# Designing a minibinder against a Rhodobacter lactoylglutathione lyase

The target is a lactoylglutathione lyase, or possibly one domain of it, from an unclassified Rhodobacter. Its site is mostly helical, with nearby loop and strand residues at the edges.

Target sequence: MLLYTTIGTNDIARAIAFWRPIMRSLGHREIEGLGADWAGWGENYDSGFGFYICTPFDGHASSAGNGSIFAFPAKDAGHVRELYALALQNGGADEGAPGTREYYTPDFYVAYARSPDRHKLAFVFNHFDPTTDCE

Starting binder, 73 residues: GGEKVTKDQLRKRSEAFAKKYKFPKMKFYKAKTGPAVILYDKNGKTKAAAVLPFDKAEADASFAKLEEIVKAQ

The two are predicted to dock like this:
Amino acid sequence: MLLYTTIGTNDIARAIAFWRPIMRSLGHREIEGLGADWAGWGENYDSGFGFYICTPFDGHASSAGNGSIFAFPAKDAGHVRELYALALQNGGADEGAPGTREYYTPDFYVAYARSPDRHKLAFVFNHFDPTTDCE
Amino acid sequence: GGEKVTKDQLRKRSEAFAKKYKFPKMKFYKAKTGPAVILYDKNGKTKAAAVLPFDKAEADASFAKLEEIVKAQ
Repeated sequence: MLLYTTIGTNDIARAIAFWRPIMRSLGHREIEGLGADWAGWGENYDSGFGFYICTPFDGHASSAGNGSIFAFPAKDAGHVRELYALALQNGGADEGAPGTREYYTPDFYVAYARSPDRHKLAFVFNHFDPTTDCE
Repeated sequence: GGEKVTKDQLRKRSEAFAKKYKFPKMKFYKAKTGPAVILYDKNGKTKAAAVLPFDKAEADASFAKLEEIVKAQ
């Protein structure tokens, strides 16, 4: 669908400390050869999707954008819990603890967090079975 | 990593941490690479979380980060 995304940060070192453990848990390779104001994870241009962070080109402060969210697929409910804990452990903030939501389908297991730059994230396992999966 | 810790040792250490810093509610979860802990205040607000590796040095680092987070509040 998308070739890549780029999101802004006001502190590249702080953003890397947050995203690197999350991207490692998601199984994405860190992209090499980017400049000091950049970091990125994923595949090269020809083989897949890239997720990048950088300081804004125009030199103005980055903002998260109201109503925007980045949803990452998790392999199971335990992986949702791991990604959420990594986010909070590495400078993020809580926006919704791991679990189902009454206004979603019961197989939608989700956690929400914000990055240090206030970007809203979701970690989702959409095949949750409450008869076999542990909350 | 050399020295390992057990799930029970991690749970007991998490319980002691929650008691020391006066978190009345704690969840100790199965996660992808090991257990994770979530700490809540008396109003049910999430205050901190960490992944707790079975490698002792890495577990010590996770608890040190957790301590930094709760002390900054």

The binder sets three strands, their loops and a helix against the target, mainly along the helical stretch from Gly78 to Asn90. All structures and outcomes here are a computer model's predictions, not laboratory measurements. Each design makes one edit to the template, meaning the best design so far.

## The strands facing the target helix

With the binder edit Tyr40→Glu, predicted affinity rises. The tyrosine, on the second strand, only grazes target Ala97, and the glutamate makes no lasting contact, although binder Thr46 now rests against target Leu88. Removing the ring may let that edge settle closer. Glu40 joins the template.

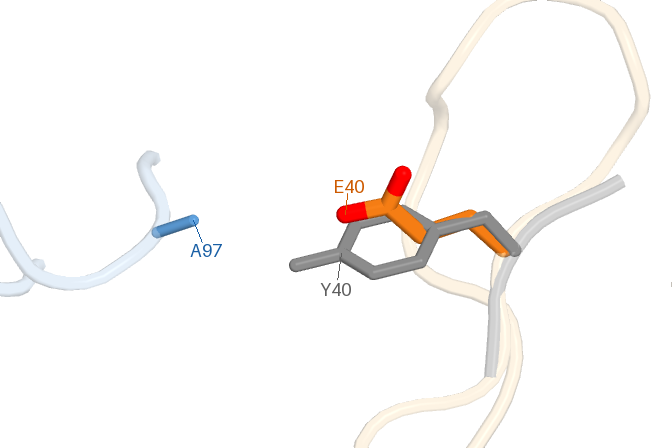
Tyr40→Glu near target Ala97, with the old side chain in gray, the new one in orange and target residues in blue. Here and below, any dashes link polar atoms that lie close in one sampled model; the text counts only contacts that most of the models share.

Ala36→Glu, on the same strand, is predicted to bind far worse. The alanine lightly brushes target Ala85, and with glutamate the model cannot place the binder reliably. There is probably too little room for a long, charged side chain.

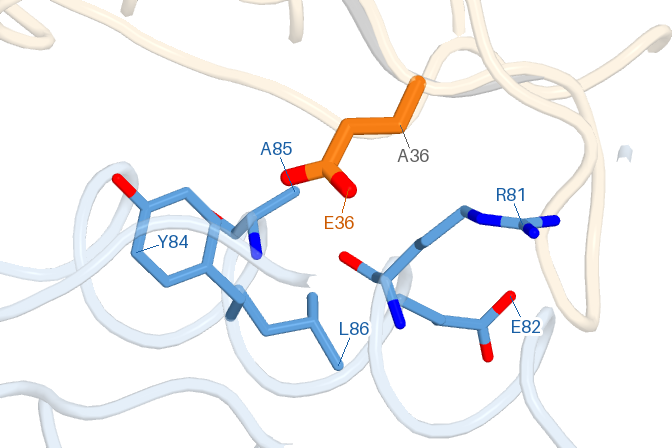
Ala36→Glu laid onto the template's pose, with target Arg81, Glu82, Tyr84, Ala85 and Leu86.

Ala49→Lys is expected to be a much weaker binder. On the third strand, Ala49 nestles against target Ala85 and Leu88, whereas the lysine design has no dependable bound arrangement. A methyl group suits this nonpolar patch, while lysine likely crowds it and buries a charge.

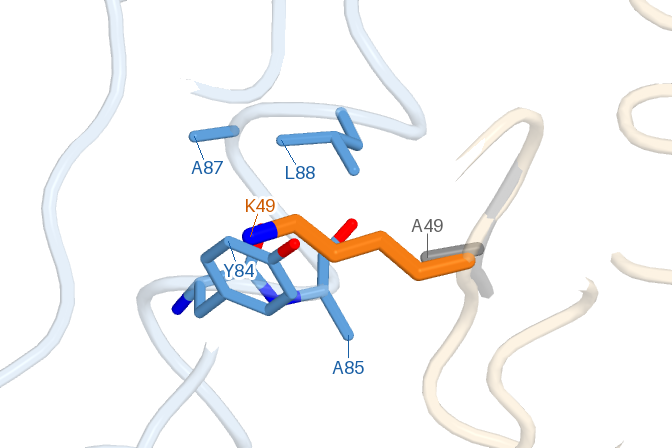
Ala49→Lys overlaid on the template's pose, beside target Tyr84, Ala85, Ala87 and Leu88.

Val51→Ser, further along that strand, scores below the template. Valine lies against target Glu82, Ala85 and Leu86. Serine keeps the Leu86 contact and the backbone hydrogen bond to target Gln89 but loses the rest, and binder Thr46 leaves target Leu88. The branched, hydrophobic valine seems to fill this space better.

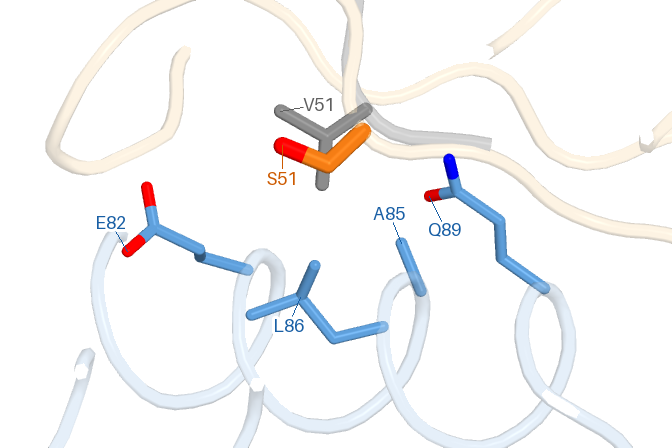
Val51→Ser with target Glu82, Ala85, Leu86 and Gln89.

## Around target Arg81, Glu82 and Gln89

In the binder loop after the first strand, Gly34→Arg is predicted to be harmful. Glycine hardly meets target Glu82, while arginine forms a salt bridge with it. However, the hydrogen bonds to Glu82 from binder Lys32's backbone and from Thr33's backbone and side chain disappear. The new charge pair apparently does not repay that loss.

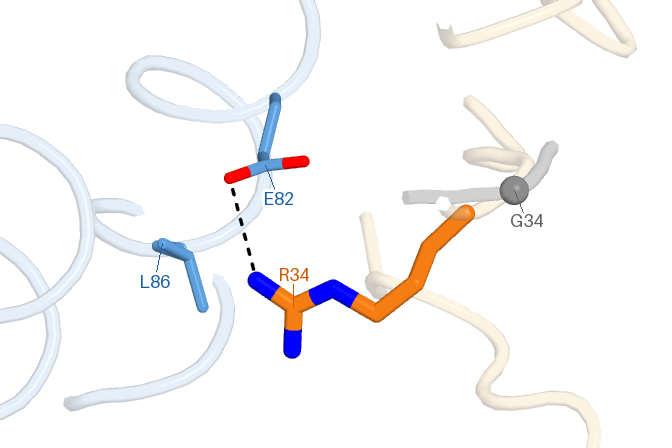
Gly34→Arg with target Glu82 and Leu86.

Predicted affinity rises sharply with Tyr29→Leu on the binder's first strand. Both side chains lean on target Arg81, so the contacts alone do not explain the gain. Leucine may fit the hydrocarbon part of the arginine better than a rigid ring does. Leu29 is carried forward.

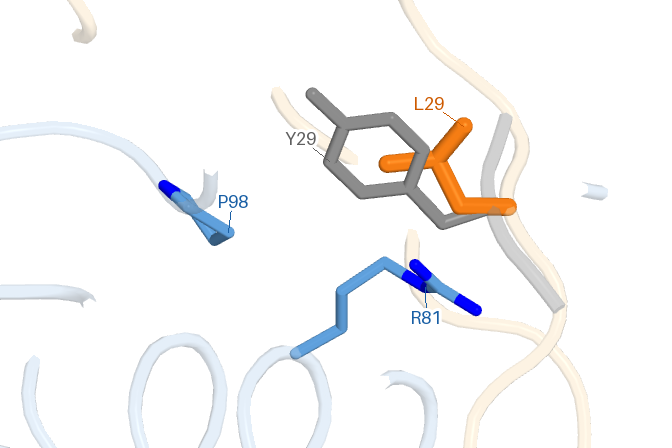
Tyr29→Leu beside target Arg81 and Pro98.

Ala50→Asn, on the third strand, scores far below the new template. Either residue touches target Gln89, but with asparagine, binder Val51 loses its contact with target Leu86 and its backbone hydrogen bond to Gln89. The template's salt bridge from binder Lys45 to target Asp94 also goes. The larger, polar side chain may nudge the strand out of position.

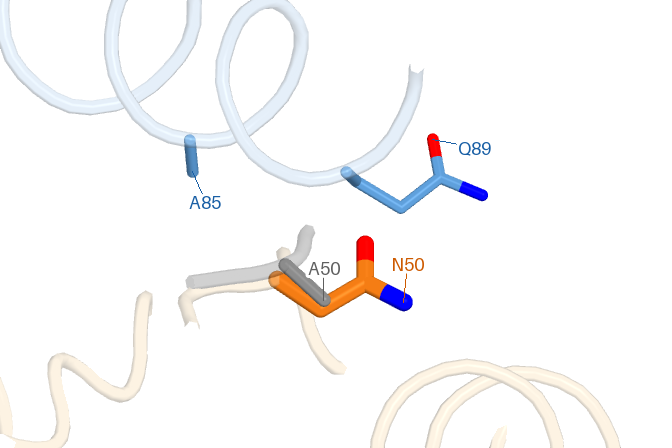
Ala50→Asn with target Ala85 and Gln89.

Lys30→Gln is predicted to be harmless, with no real gain. This first-strand residue hydrogen-bonds to target Arg81 through its backbone, which glutamine does equally well. The lysine's charge seems dispensable, though the template keeps it.

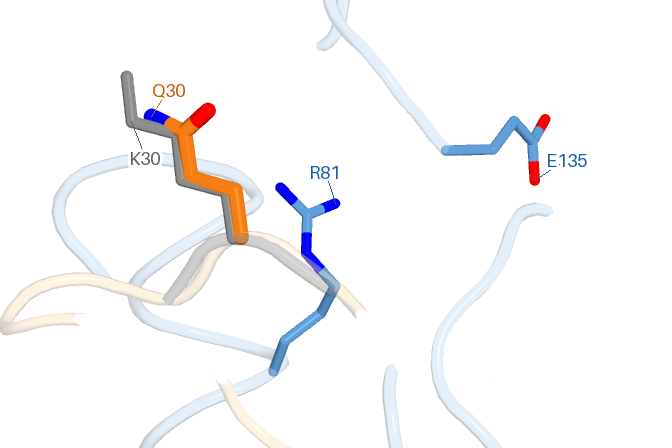
Lys30→Gln near target Arg81 and Glu135.

## The second and third strands

Pro35→Tyr is expected to be a stronger binder. Neither residue, at the start of the second strand, holds a contact with the target. Binder Lys45 even loses its salt bridge to target Asp94, and binder Lys65 stops leaning on target Gln89. These contacts leave the gain unexplained, but replacing proline could ease the strand's backbone geometry. Tyr35 enters the template.

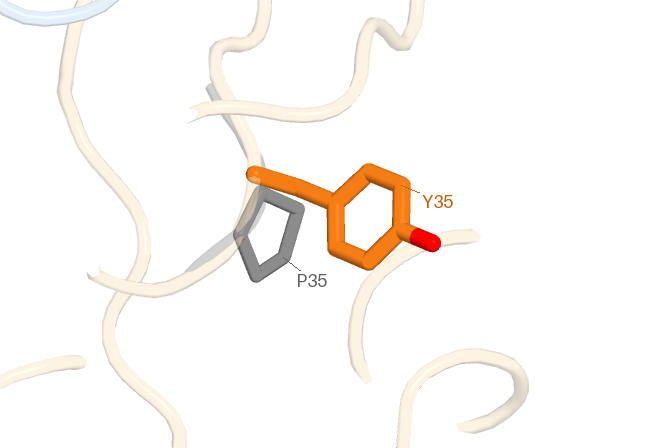
Pro35→Tyr, with no target residue close enough to be drawn.

With Ala49→Glu, predicted affinity falls steeply. Alanine's snug contact with target Ala85 and Leu88 gives way to an uncertain placement of the whole binder. A negative charge fares as badly as lysine's positive one, suggesting that the trouble is bulk or charge of either sign.

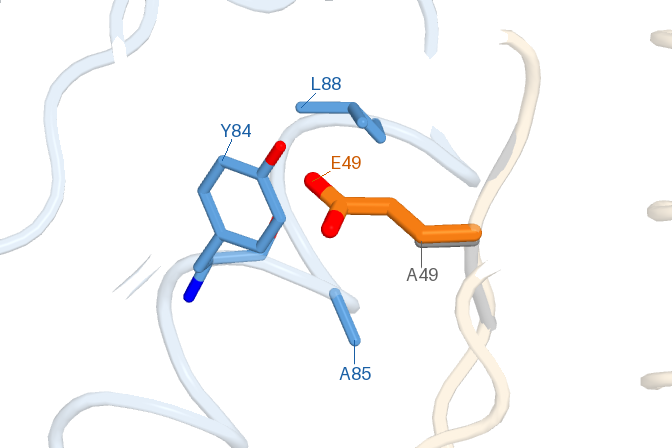
Ala49→Glu laid onto the template's pose, with target Tyr84, Ala85 and Leu88.

## The binder's loops and first strand

Pro24→Tyr scores about level with the template and is not kept. This binder loop position makes no stable target contact with either residue. Elsewhere, binder Thr46 and Lys65 pick up contacts with target Leu88 and Gln89, respectively, without a clear benefit.

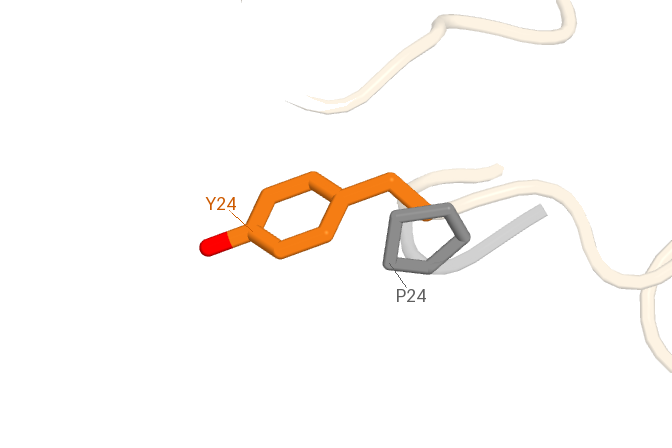
Pro24→Tyr, which has no target residue near enough to show.

Leu29→Phe is predicted to bind much worse. Phenylalanine still lies against target Arg81, and binder Lys65 regains its contact with target Gln89, so no lost contact accounts for the drop. Since both phenylalanine and tyrosine trail leucine, the aromatic ring is a likelier problem than tyrosine's hydroxyl.

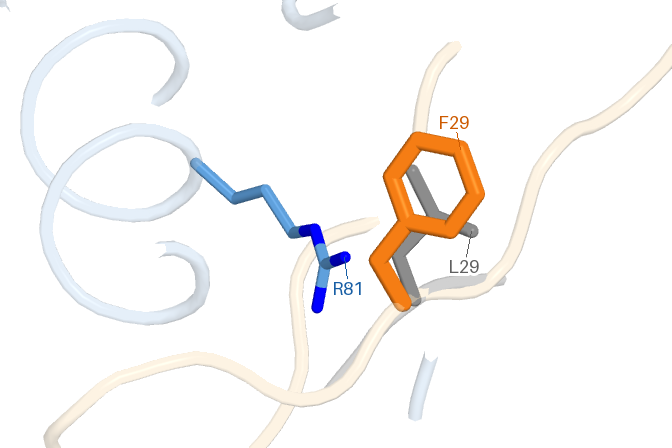
Leu29→Phe beside target Arg81.

Thr33→Asn leaves predicted affinity essentially unchanged, and threonine stays. In the binder loop, asparagine reproduces the close contact with target Glu82 and both the backbone and side-chain hydrogen bonds. Either small hydrogen-bond donor appears to satisfy the carboxylate.

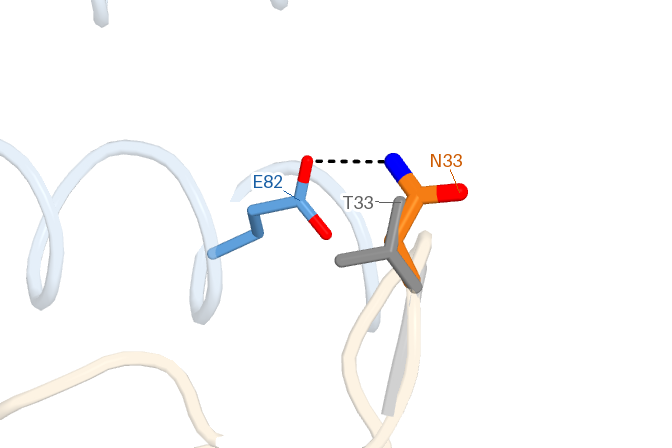
Thr33→Asn with target Glu82.

Next door, Gly34→His is predicted to be very harmful. Like glycine, histidine only skims target Glu82, but binder Thr33 loses its side-chain hydrogen bond and packing there, and binder Lys32 loses its hydrogen bond to target Ser25's backbone. Regained contacts from binder Lys45 to target Asp94 and binder Thr46 to target Leu88 do not compensate. Arginine also disturbed these loop neighbors, so the loop probably depends on glycine's small size or backbone freedom.

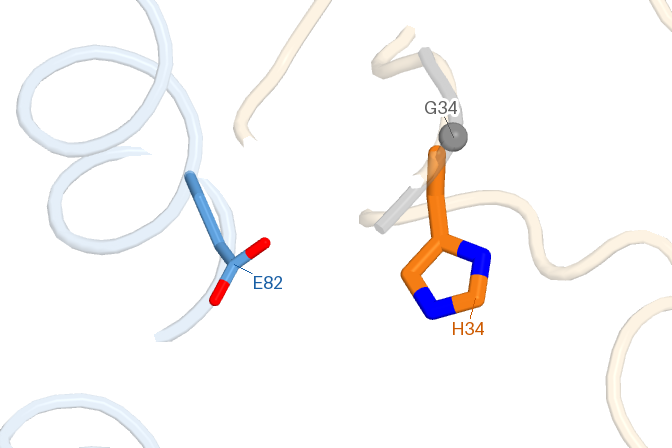
Gly34→His with target Glu82.

## Across from target Ala85

Ala49→Asp scores far below the template. Where alanine sits against target Ala85 and Leu88, aspartate leaves the model unsure how the proteins meet. Even a short charged side chain seems unsuited to this nonpolar spot.

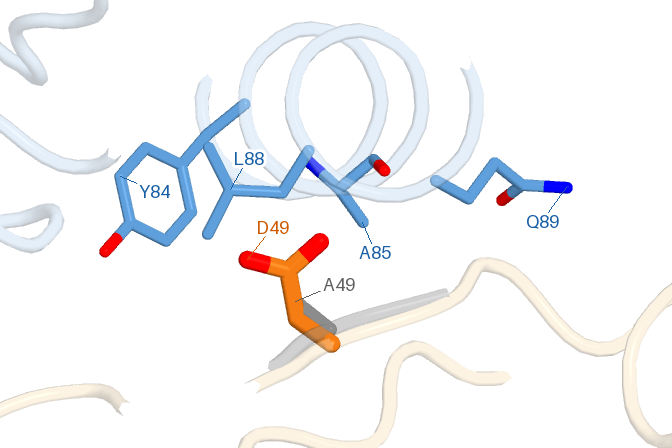
Ala49→Asp overlaid on the template's pose, with target Tyr84, Ala85, Leu88 and Gln89.

Ala36→Phe is expected to be a far weaker binder. Alanine just brushes target Arg81 and Ala85, and phenylalanine yields no trustworthy complex. Because a hydrophobic ring fares as poorly as glutamate, size is the likely limit, and alanine's faint contact need not mean spare room.

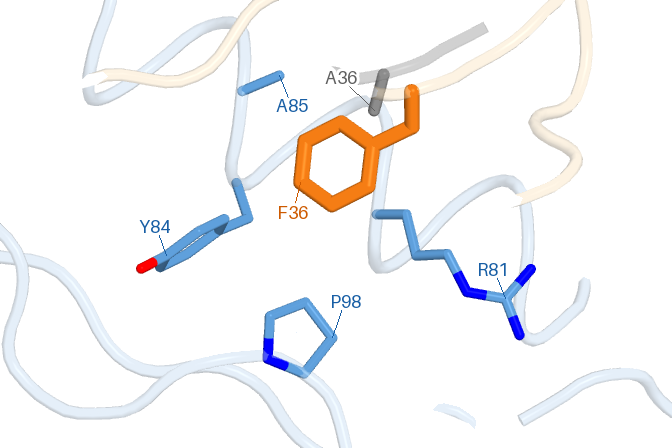
Ala36→Phe laid onto the template's pose, with target Arg81, Tyr84, Ala85 and Pro98.

## What this target wants from a binder

The best design combines Tyr40→Glu, Tyr29→Leu and Pro35→Tyr. It is predicted to bind far better than the starting binder, with a confidently modelled interface.

Final sequence: GGEKVTKDQLRKRSEAFAKKYKFPKMKFLKAKTGYAVILEDKNGKTKAAAVLPFDKAEADASFAKLEEIVKAQ

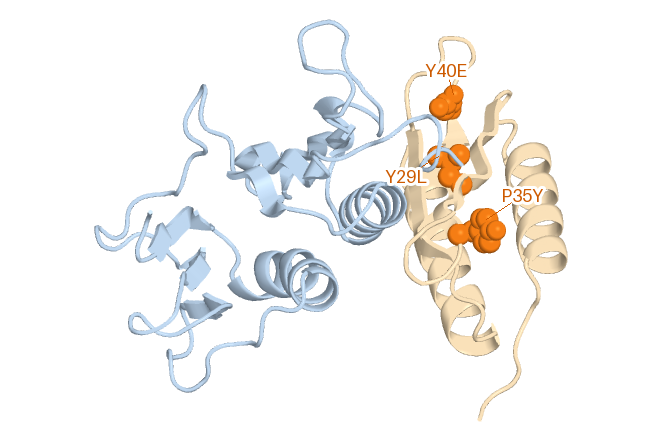
The final complex, with the target in pale blue, the binder in pale orange and side chains that differ from the start as orange spheres.

The predictions favor a close, mostly nonpolar fit around target Ala85. That means alanine at binder positions 36, 49 and 50, and valine at 51 reaching target Glu82, Ala85 and Leu86. Against target Arg81, they favor leucine at binder position 29, while position 30 bonds through its backbone and accepts lysine or glutamine.

Polar anchoring comes from the binder loop, where Lys32 and a small donor at 33, threonine or asparagine, hold target Glu82, with glycine preferred at 34. The final model also has hydrogen bonds from binder Thr46, Val51 and Lys65 to target Tyr84, Gln89 and Asn90, respectively. Binder Glu40 and Tyr35 are favored despite having no steady target contact.

The predictions argue against bulk at binder position 36, charged side chains at 49, asparagine at 50, serine at 51 and aromatic rings at 29. They also disfavor adding a salt bridge to target Glu82 at the expense of the loop's existing hydrogen bonds.